The target is the MMS19 nucleotide excision repair protein from Rotaria: MNSHELIGKYVNDRDETIVSQLGQLLKTKELTLVDFIVSIGDHLQSTELSKRSIALTLGANVLEHLPSTFLESNEIHHLIVFLSAKMSDHHILLQPSVQLFRILAKQAAICDNDCLLIIKAIFSDVYVQSFPQASRYNVYVIFLHFLLYRLDVVQQVGSDFVCNFIQAMDGERDPRNLVLCFQCLQYMTKHLEIEPYKEELFEVVACYFPMEYKPVRYFILILQY

The starting minibinder is: MTKLEKLFEKLKKELRDRFLDPKPEMEEDIKKTYNEVKEEAIKNNDDDYLIALHLFKILFKFF

Predicted complex (target, then binder):
């Protein structure tokens, strides 16, 4: 069964075994990334929003099976540019798009400019607090990854990163997400220029305290001075 | 409001004012209020405020 037939079967039947089959075909190079993306792209031209959403979700779930060394810099770049255009399509497509940004952000071959494109796309097109918990989680994972492993890129954004991160997390209530938020805040206050936004940072953070939810409280106690 | 709640709101206000317009004379007042919050939280066995003080120390570097 060729990739077009497998993708069509997934869109129609939601057979989750197809995700692992496509992932394996890509790893063994029996299916090229180009052929996979073209096949996904055919479904992304559908006038039916549900088919576009399912196809993009399939793309995200298949690429999730790939190692962090799988994609080359050109491939990562083209996918990021494509996803940036999809950020303005329909809000339902934002969830799989952010999942894909997370996968691409963690690819070893990602270039600095593409990290900046991801950051810009999220800050300009995503109202994070309108997302369900899992999509908010993916946004914070992207930012934490960049703070930990691409700090020079984040420093290039500078205090604008601080402002936009504070706006993104403001109102976050999920304990799992708050752990990630406070990790990001620790790295930001240590490594970024916060002076222009110190009042906003203080107001957003201080509203969470005293903290009632014990797992978040326990995590805060282990943060290093 | 409890004593602890009043002290903690005072600390938040003092930290906010320092962030807006830092002046060296503020540091002694902040240190005093911090210690009052800490002592009252210990007295009341209220870990929520001790955790808040820990994070404020890390993020706002007021010591």
């Amino acid at each position: 069964m060729n990739s077009h037939e497998l993708i069509g079967k997934y869109v129609n039947d939601r057979d989750e075994t197809i995700v692992s089959q496509l992932g394996q075909l890509l790893k063994t190079k029996e299916l090229t990334l180009v052929d996979f993306i073209v096949s996904i792209g055919d479904h992304l031209q559908s006038t039916e929003l549900s088919k576009r959403s399912i196809a993009l979700t399939l793309g995200a779930n298949v690429l999730e099976h790939l190692p962090s060394t799988f994609l080359e810099s050109n491939e990562i770049h083209h996918l990021i540019v494509f996803l940036s255009a999809k950020m303005s399509d329909h809000h339902i497509l934002l969830q799989p798009s952010v999942q894909l940004f997370r996968i691409l952000a963690k690819q070893a071959a990602i270039c600095d400019n593409d990290c900046l494109l991801i950051i810009k796309a999220i800050f300009s097109d995503v109202y994070v607090q309108s997302f369900p918990q899992a999509s908010r989680y993916n946004v914070y994972v992207i930012f934490l990854h960049f703070l930990l492993y691409r700090l020079d890129v984040v420093q290039q954004v500078g205090s604008d990163f601080v402002c936009n991160f504070i706006q993104a997390m403001d109102g976050e209530r999920d304990p799992r997400n708050l752990v990630l938020c406070f990790q990001c805040l620790q790295y930001m206050t240590k490594h970024l220029e916060i002076e222009p936004y110190k009042e906003e940072l203080f107001e957003v953070v201080a509203c969470y305290f005293p903290m009632e939810y014990k797992p978040v409280r326990y995590f805060i106690l282990i943060l290093q001075y | 409001m409890t004593k602890l709640e009043k002290l903690f709101e005072k600390l938040k206000k003092e930290l906010r004012d320092r962030f807006l317009d830092p002046k060296p004379e503020m540091e002694e007042d902040i240190k005093k209020t911090y210690n009052e919050v800490k002592e009252e939280a210990i007295k009341n066995n209220d870990d929520d405020y001790l955790i808040a003080l820990h994070l404020f120390k890390i993020l706002f570097k007021f010591f």

Every structure and binding effect here is computed rather than measured.

Problem: Suppose someone changes the binder's lysine 57 to serine. Is that a predicted upgrade for binding?

Solution: Yes, an upgrade, and this design becomes the current lead. The start has no reliable placement on the target, whereas this variant settles with Ser57, in helix 3, against the target's Tyr225. A small, uncharged side chain may fit there more easily than lysine.

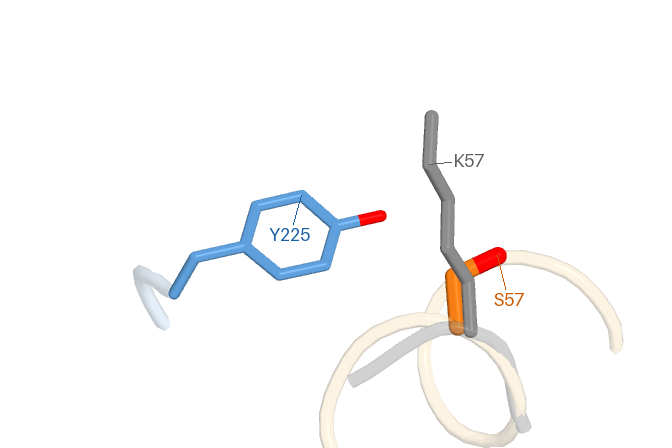
Lysine 57 to serine beside target Tyr225, with the old side chain gray, the new one orange and the target's residues blue. Here and below, any dashes link polar atoms that lie close in one sampled model; a bond that most other predictions lack is treated as absent in the text.

Problem: How does a design with arginine 16 to asparagine, serine 57 to tyrosine and lysine 61 to histidine fare against the current lead?

Solution: It is predicted to fare far worse, with no dependable pose. The lead's Arg16, in helix 1, forms salt bridges with target Glu199 and Glu203, which neutral asparagine cannot do. Any of the three changes could contribute, though.

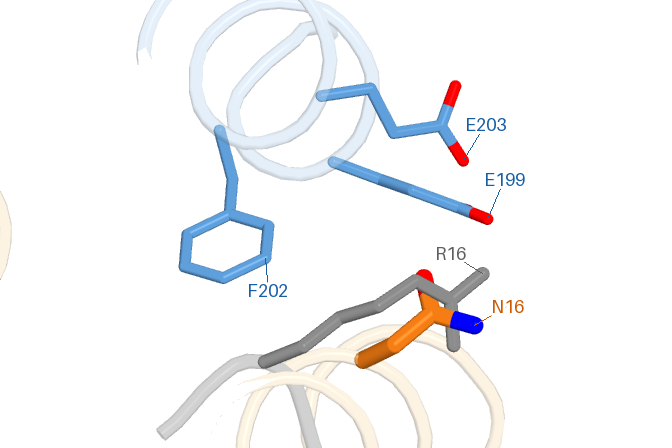
Arginine 16 to asparagine, with target Glu199, Phe202 and Glu203.

Problem: Does changing phenylalanine 56 to isoleucine leave the binder's affinity intact?

Solution: No, predicted affinity drops, and the placement becomes uncertain. The lead's Phe56, in helix 3, rests on target Ala206 and Phe209. The shorter, branched isoleucine may fill that space less well in this design.

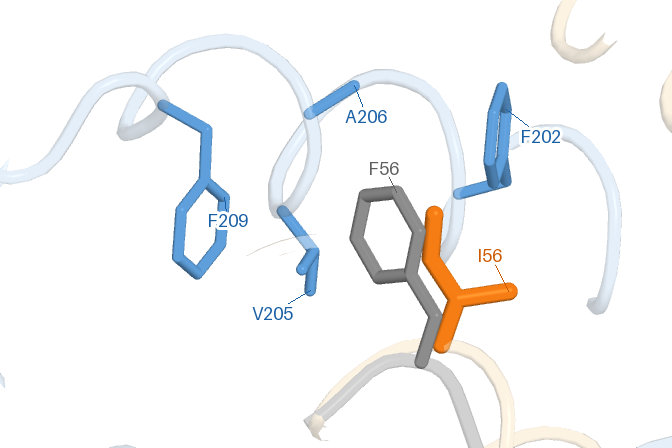
Phenylalanine 56 to isoleucine, with target Phe202, Ala206 and Phe209.

Problem: Would changing the binder's phenylalanine 19 to tyrosine be an upgrade?

Solution: No, a predicted downgrade, without a trustworthy pose. Phe19, in helix 1, nestles against target Ile194, Lys198 and Phe202. Tyrosine adds a hydroxyl that may be costly to bury among these largely nonpolar neighbours.

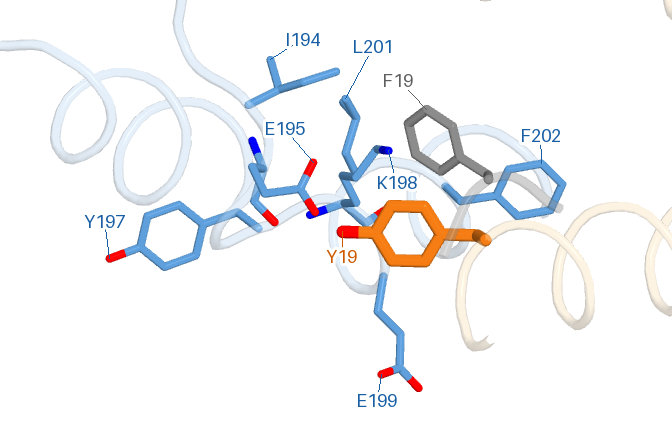
Phenylalanine 19 to tyrosine, laid onto the earlier pose near target Ile194, Lys198 and Phe202.

Problem: How does the binder fare with lysine 12 to histidine, isoleucine 51 to leucine and serine 57 to glutamine?

Solution: Far worse in the prediction, which cannot place it reliably. The lead's Lys12 only grazes the target, while its Ile51 meets target Arg217, Ile220 and Leu221, and its Ser57 meets Tyr225. Disturbed packing along helix 3 is plausible, but no single change can be blamed.

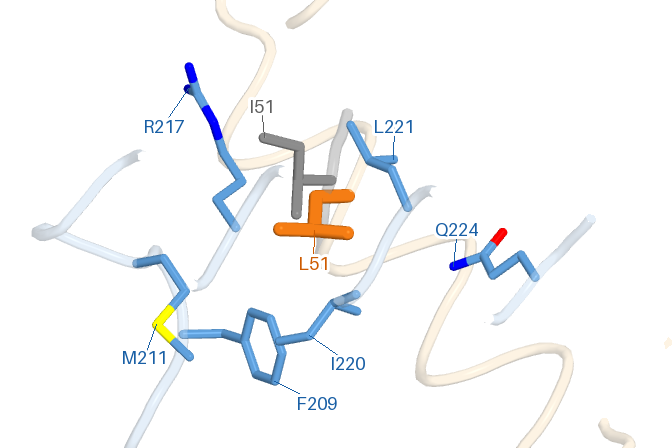
Isoleucine 51 to leucine, with target Arg217, Ile220 and Leu221.

Problem: Does changing arginine 16 to histidine preserve the binder's affinity?

Solution: No, computed affinity falls, and no clear pose emerges. Histidine is shorter and mostly neutral, so it probably gives up the salt bridges to target Glu199 and Glu203, as asparagine would.

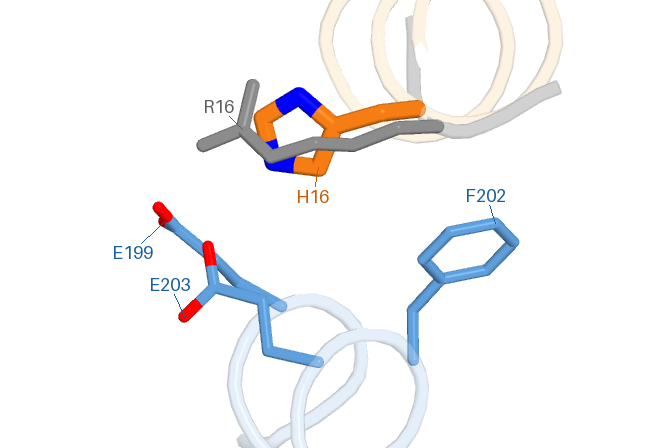
Arginine 16 to histidine, laid onto the earlier pose near target Glu199, Phe202 and Glu203.

Problem: Suppose the binder goes from leucine 15 to tryptophan. Is that an upgrade?

Solution: Yes, a large predicted upgrade, making this the current lead. Both side chains reach from helix 1 to target Phe202, but tryptophan offers a broad aromatic face, which may seat the helix better. The binder's Lys12 now presses on target Ala206 and Phe209, although its Phe19 leaves Ile194.

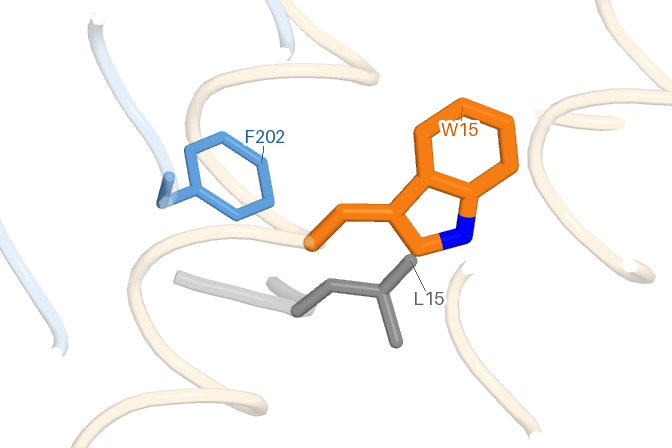
Leucine 15 to tryptophan, with target Phe202.

Problem: How does a design with tyrosine 49 to valine compare with the current lead?

Solution: Its modelled binding is far worse. Tyr49, in helix 3, lies against target Pro210, whereas valine finds no lasting contact. The binder shifts, and its Asp48 loses a salt bridge to target Arg217. Aromatic rings pair well with proline, and this pair may brace the helix.

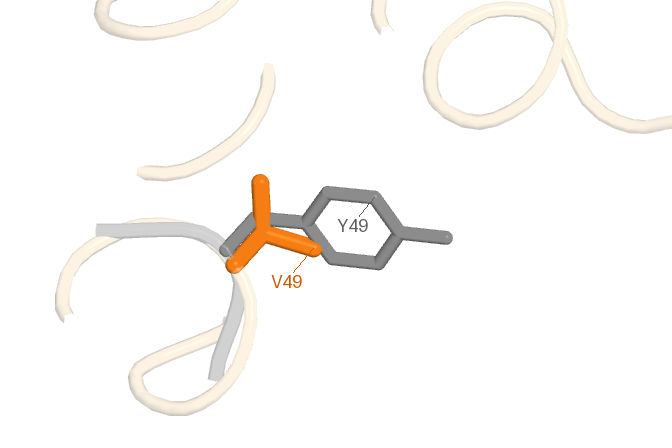
Tyrosine 49 to valine, with the old binder laid onto the new pose.

Problem: With Trp15 in the binder, does phenylalanine 56 to isoleucine leave affinity intact?

Solution: No, predicted affinity drops sharply. The binder's Phe56 spans target Phe202, Ala206 and Phe209, while isoleucine reaches only Phe209. Reduced coverage of this hydrophobic patch is a likely cost here.

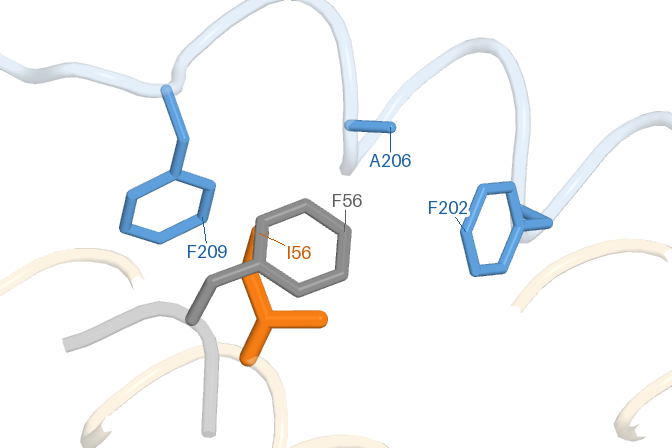
Phenylalanine 56 to isoleucine, beside target Phe202, Ala206 and Phe209.

Problem: Would changing the binder's isoleucine 51 to phenylalanine be an upgrade?

Solution: No, a large predicted downgrade. This helix 3 position trades target Arg217 for Pro175, Leu178, Val179 and Tyr213. The pose shifts, and the binder's Phe8 and Lys12 lose contacts with target Pro210 and Ala206, respectively. Those losses may outweigh the new packing.

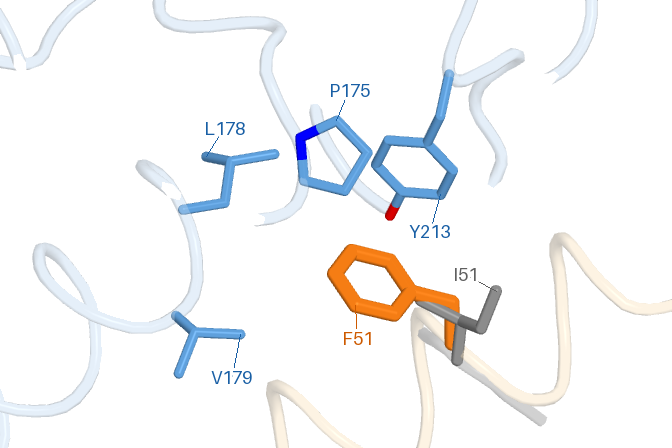
Isoleucine 51 to phenylalanine, overlaid in the new pose with target Pro175, Leu178, Val179 and Tyr213.

Problem: How does the binder fare with phenylalanine 8 to methionine, isoleucine 51 to phenylalanine and lysine 61 to proline?

Solution: It is predicted to fare better and becomes the current lead. In a shifted pose, its Phe51 sits among target Pro175, Leu178, Val179, Tyr218, Ile222 and Tyr225. Met8, in helix 1, keeps target Phe209 but releases Pro210. The binder's loop residue Pro61 meets target Gln186, where lysine had no steady partner. Since Phe51 alone does poorly, one or both companions apparently help accommodate it.

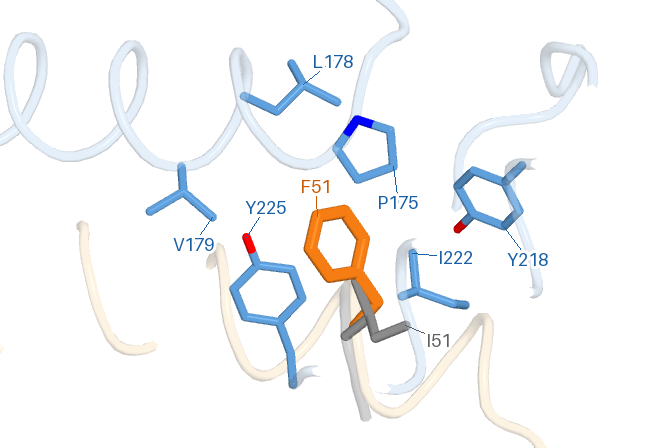
Isoleucine 51 to phenylalanine, overlaid in the new pose with target Pro175, Val179, Tyr218 and Ile222.

Problem: Do leucine 20 to tyrosine, histidine 54 to tryptophan and isoleucine 58 to leucine leave the binder's affinity intact?

Solution: No, expected affinity falls steeply, and the pose moves. Position 20, in helix 1, leaves target Lys198 and merely brushes Phe202. In helix 3, position 54 moves from target Tyr225 to Val179, while position 58 keeps Phe182 but trades Val179 and Gln183 for Gln186. The larger rings may unseat the binder, though their effects are not isolated.

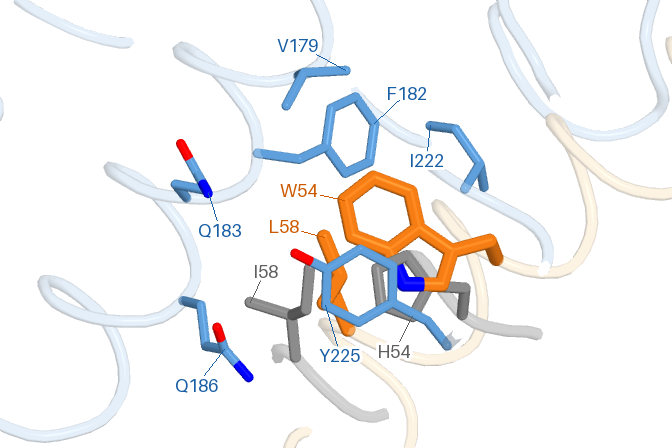
Isoleucine 58 to leucine and histidine 54 to tryptophan, with target Val179, Phe182, Gln186 and Tyr225.

Problem: Suppose someone changes the binder's tryptophan 15 to leucine, arginine 18 to tyrosine and phenylalanine 56 to isoleucine. Is that an upgrade?

Solution: Yes, a predicted upgrade, and all three enter the current lead. The binder's Leu15 keeps target Phe202 but loses Val205 and Phe209. Its Ile56 touches Phe209, as Phe56 does in the preceding lead, and position 18 has no steady contact either way. Elsewhere, its Leu20 gains a backbone hydrogen bond to target Lys198, and its Leu59 reaches Val205. These contacts do not really explain why two previously disfavored side chains work in this combination.

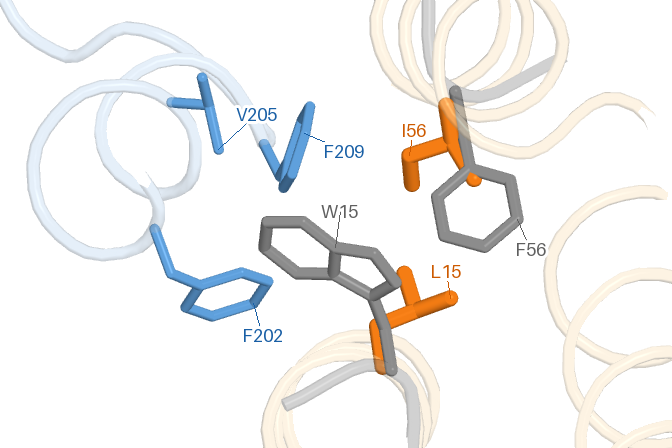
Tryptophan 15 to leucine and phenylalanine 56 to isoleucine, with target Phe202, Val205 and Phe209.

Problem: How does a design with leucine 55 to methionine fare against the current lead?

Solution: About equally in predicted binding, so leucine stays. This helix 3 position keeps target Leu178 and Phe182 while exchanging Val179 for Tyr208. Either hydrophobic side chain seems adequate.

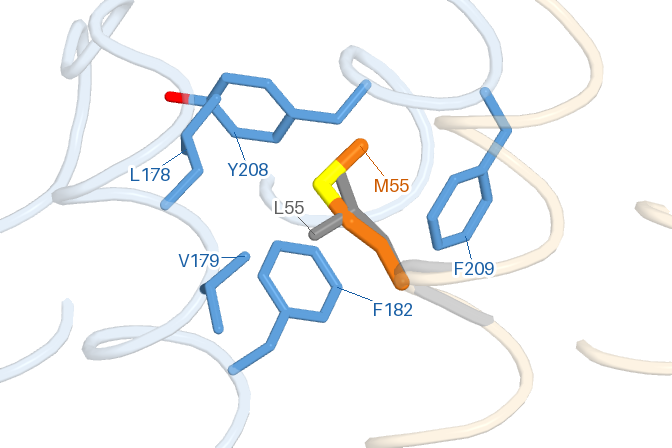
Leucine 55 to methionine, with target Leu178, Val179, Phe182 and Tyr208.

Problem: Does changing aspartate 48 to asparagine leave the binder's affinity intact?

Solution: Yes, computed affinity is about the same, and the lead is unchanged. Asp48, in helix 3, makes a salt bridge to target Lys214 and a hydrogen bond to Tyr218. Asparagine instead hydrogen bonds to the backbone of target Met211, which may compensate.

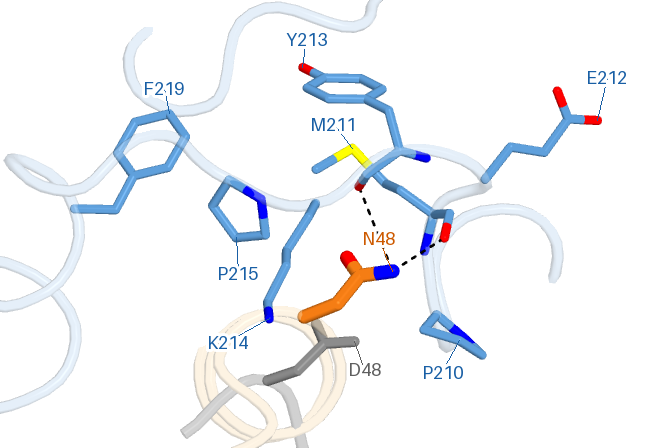
Aspartate 48 to asparagine, with target Met211, Lys214 and Pro215.

Problem: Would changing the binder's glutamate 27 to isoleucine, aspartate 47 to glutamate and aspartate 48 to asparagine be an upgrade?

Solution: No, the prediction is more of a wash, and none is kept. Position 27, in helix 2, has no lasting target contact either way. The binder's Glu47 rests on target Arg217 and Ile220, whereas aspartate skims Ile222 and Leu223. Its Asn48 again finds the backbone of target Met211.

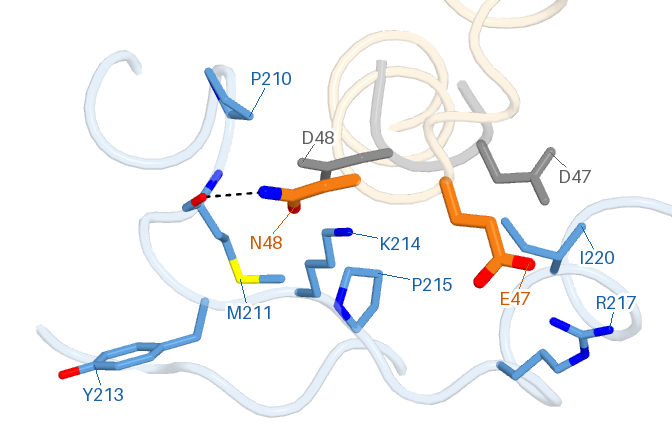
Aspartate 48 to asparagine and aspartate 47 to glutamate, with target Met211, Lys214, Arg217 and Ile220.

Problem: How does the binder fare with leucine 20 to glutamate, aspartate 48 to glutamate and leucine 59 to glutamate?

Solution: It is predicted to fare far worse, with no reliable placement. The lead's Leu20 lies against target Lys198 and Glu199, and its Leu59 against Phe182, Leu185 and Val205. Added charge could repel Glu199 or be costly to bury, while a longer side chain at 48 might disturb the bridge to target Lys214.

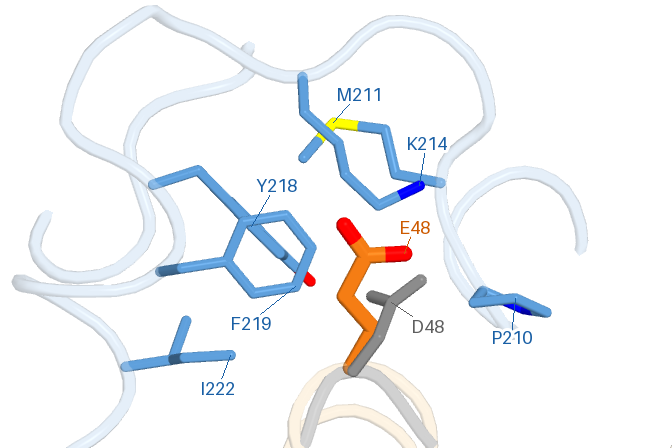
Aspartate 48 to glutamate, laid onto the earlier pose near target Pro210, Lys214 and Tyr218.

Problem: Do phenylalanine 19 to isoleucine, phenylalanine 51 to methionine and isoleucine 58 to leucine preserve the binder's affinity?

Solution: No, predicted affinity drops greatly, and the binder adopts a different pose. Its Ile19 touches only target Glu199 and Phe202, losing Thr189, Ile194, Lys198 and Leu201. Its Met51 moves to target Phe182, Phe209 and Leu223, and its Leu58 to Thr189 and Lys190. Removing two well-packed rings plausibly loosens the original arrangement, though the changes cannot be separated.

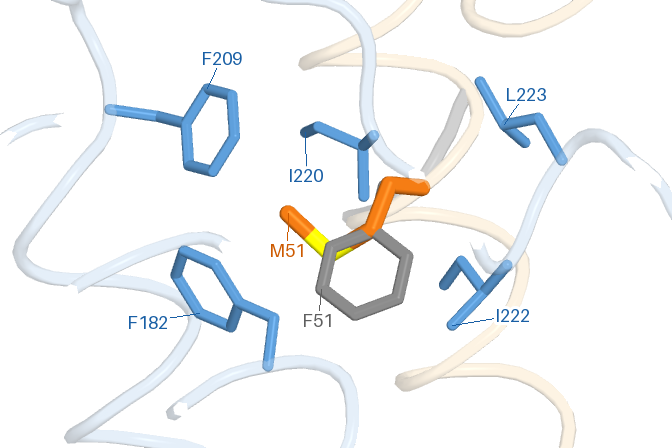
Phenylalanine 51 to methionine, overlaid in the new pose with target Phe182, Phe209 and Leu223.

The best design overall differs from the start by Met8, Tyr18, Phe51, Ile56, Ser57 and Pro61. It is predicted to bind far better, through a confidently modelled interface.

Its sequence is: MTKLEKLMEKLKKELRDYFLDPKPEMEEDIKKTYNEVKEEAIKNNDDDYLFALHLISILFPFF

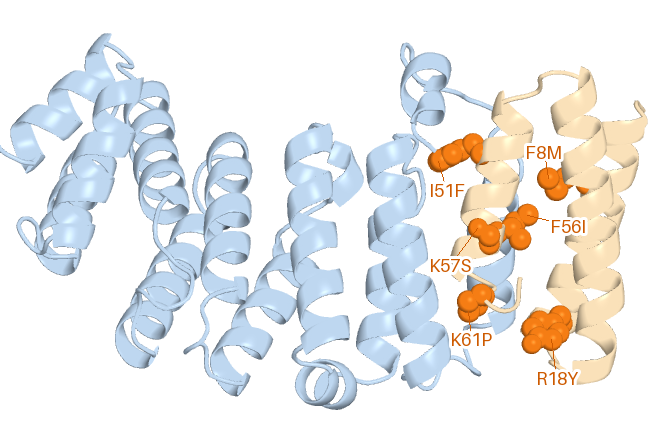
The final complex, with the target pale blue, the binder pale orange and side chains that differ from the start as orange spheres.

For this target, the predictions favor a largely hydrophobic face built from binder helices 1 and 3. On helix 1, Phe19 fills the patch around target Ile194 and Phe202, flanked by leucine at 20 and a hydrophobic residue at 15. Arginine is preferred at 16, near the target's glutamates, although it ends up mainly packing against target Phe202. On helix 3, Tyr49 covers target Pro210, Phe51 sits among target Pro175, Val179 and Tyr218, and nonpolar residues at 55, 58 and 59 gather around target Phe182. Binder position 55 accepts leucine or methionine, 48 accepts aspartate or asparagine, and 57 does better with serine than lysine.

The predictions discourage adding a hydroxyl at binder position 19, shrinking 49 to valine and, more tentatively, placing acids at 20 and 59. The preferred side chains at 15, 51 and 56 depend on the rest of the binder, so they are best judged in combination.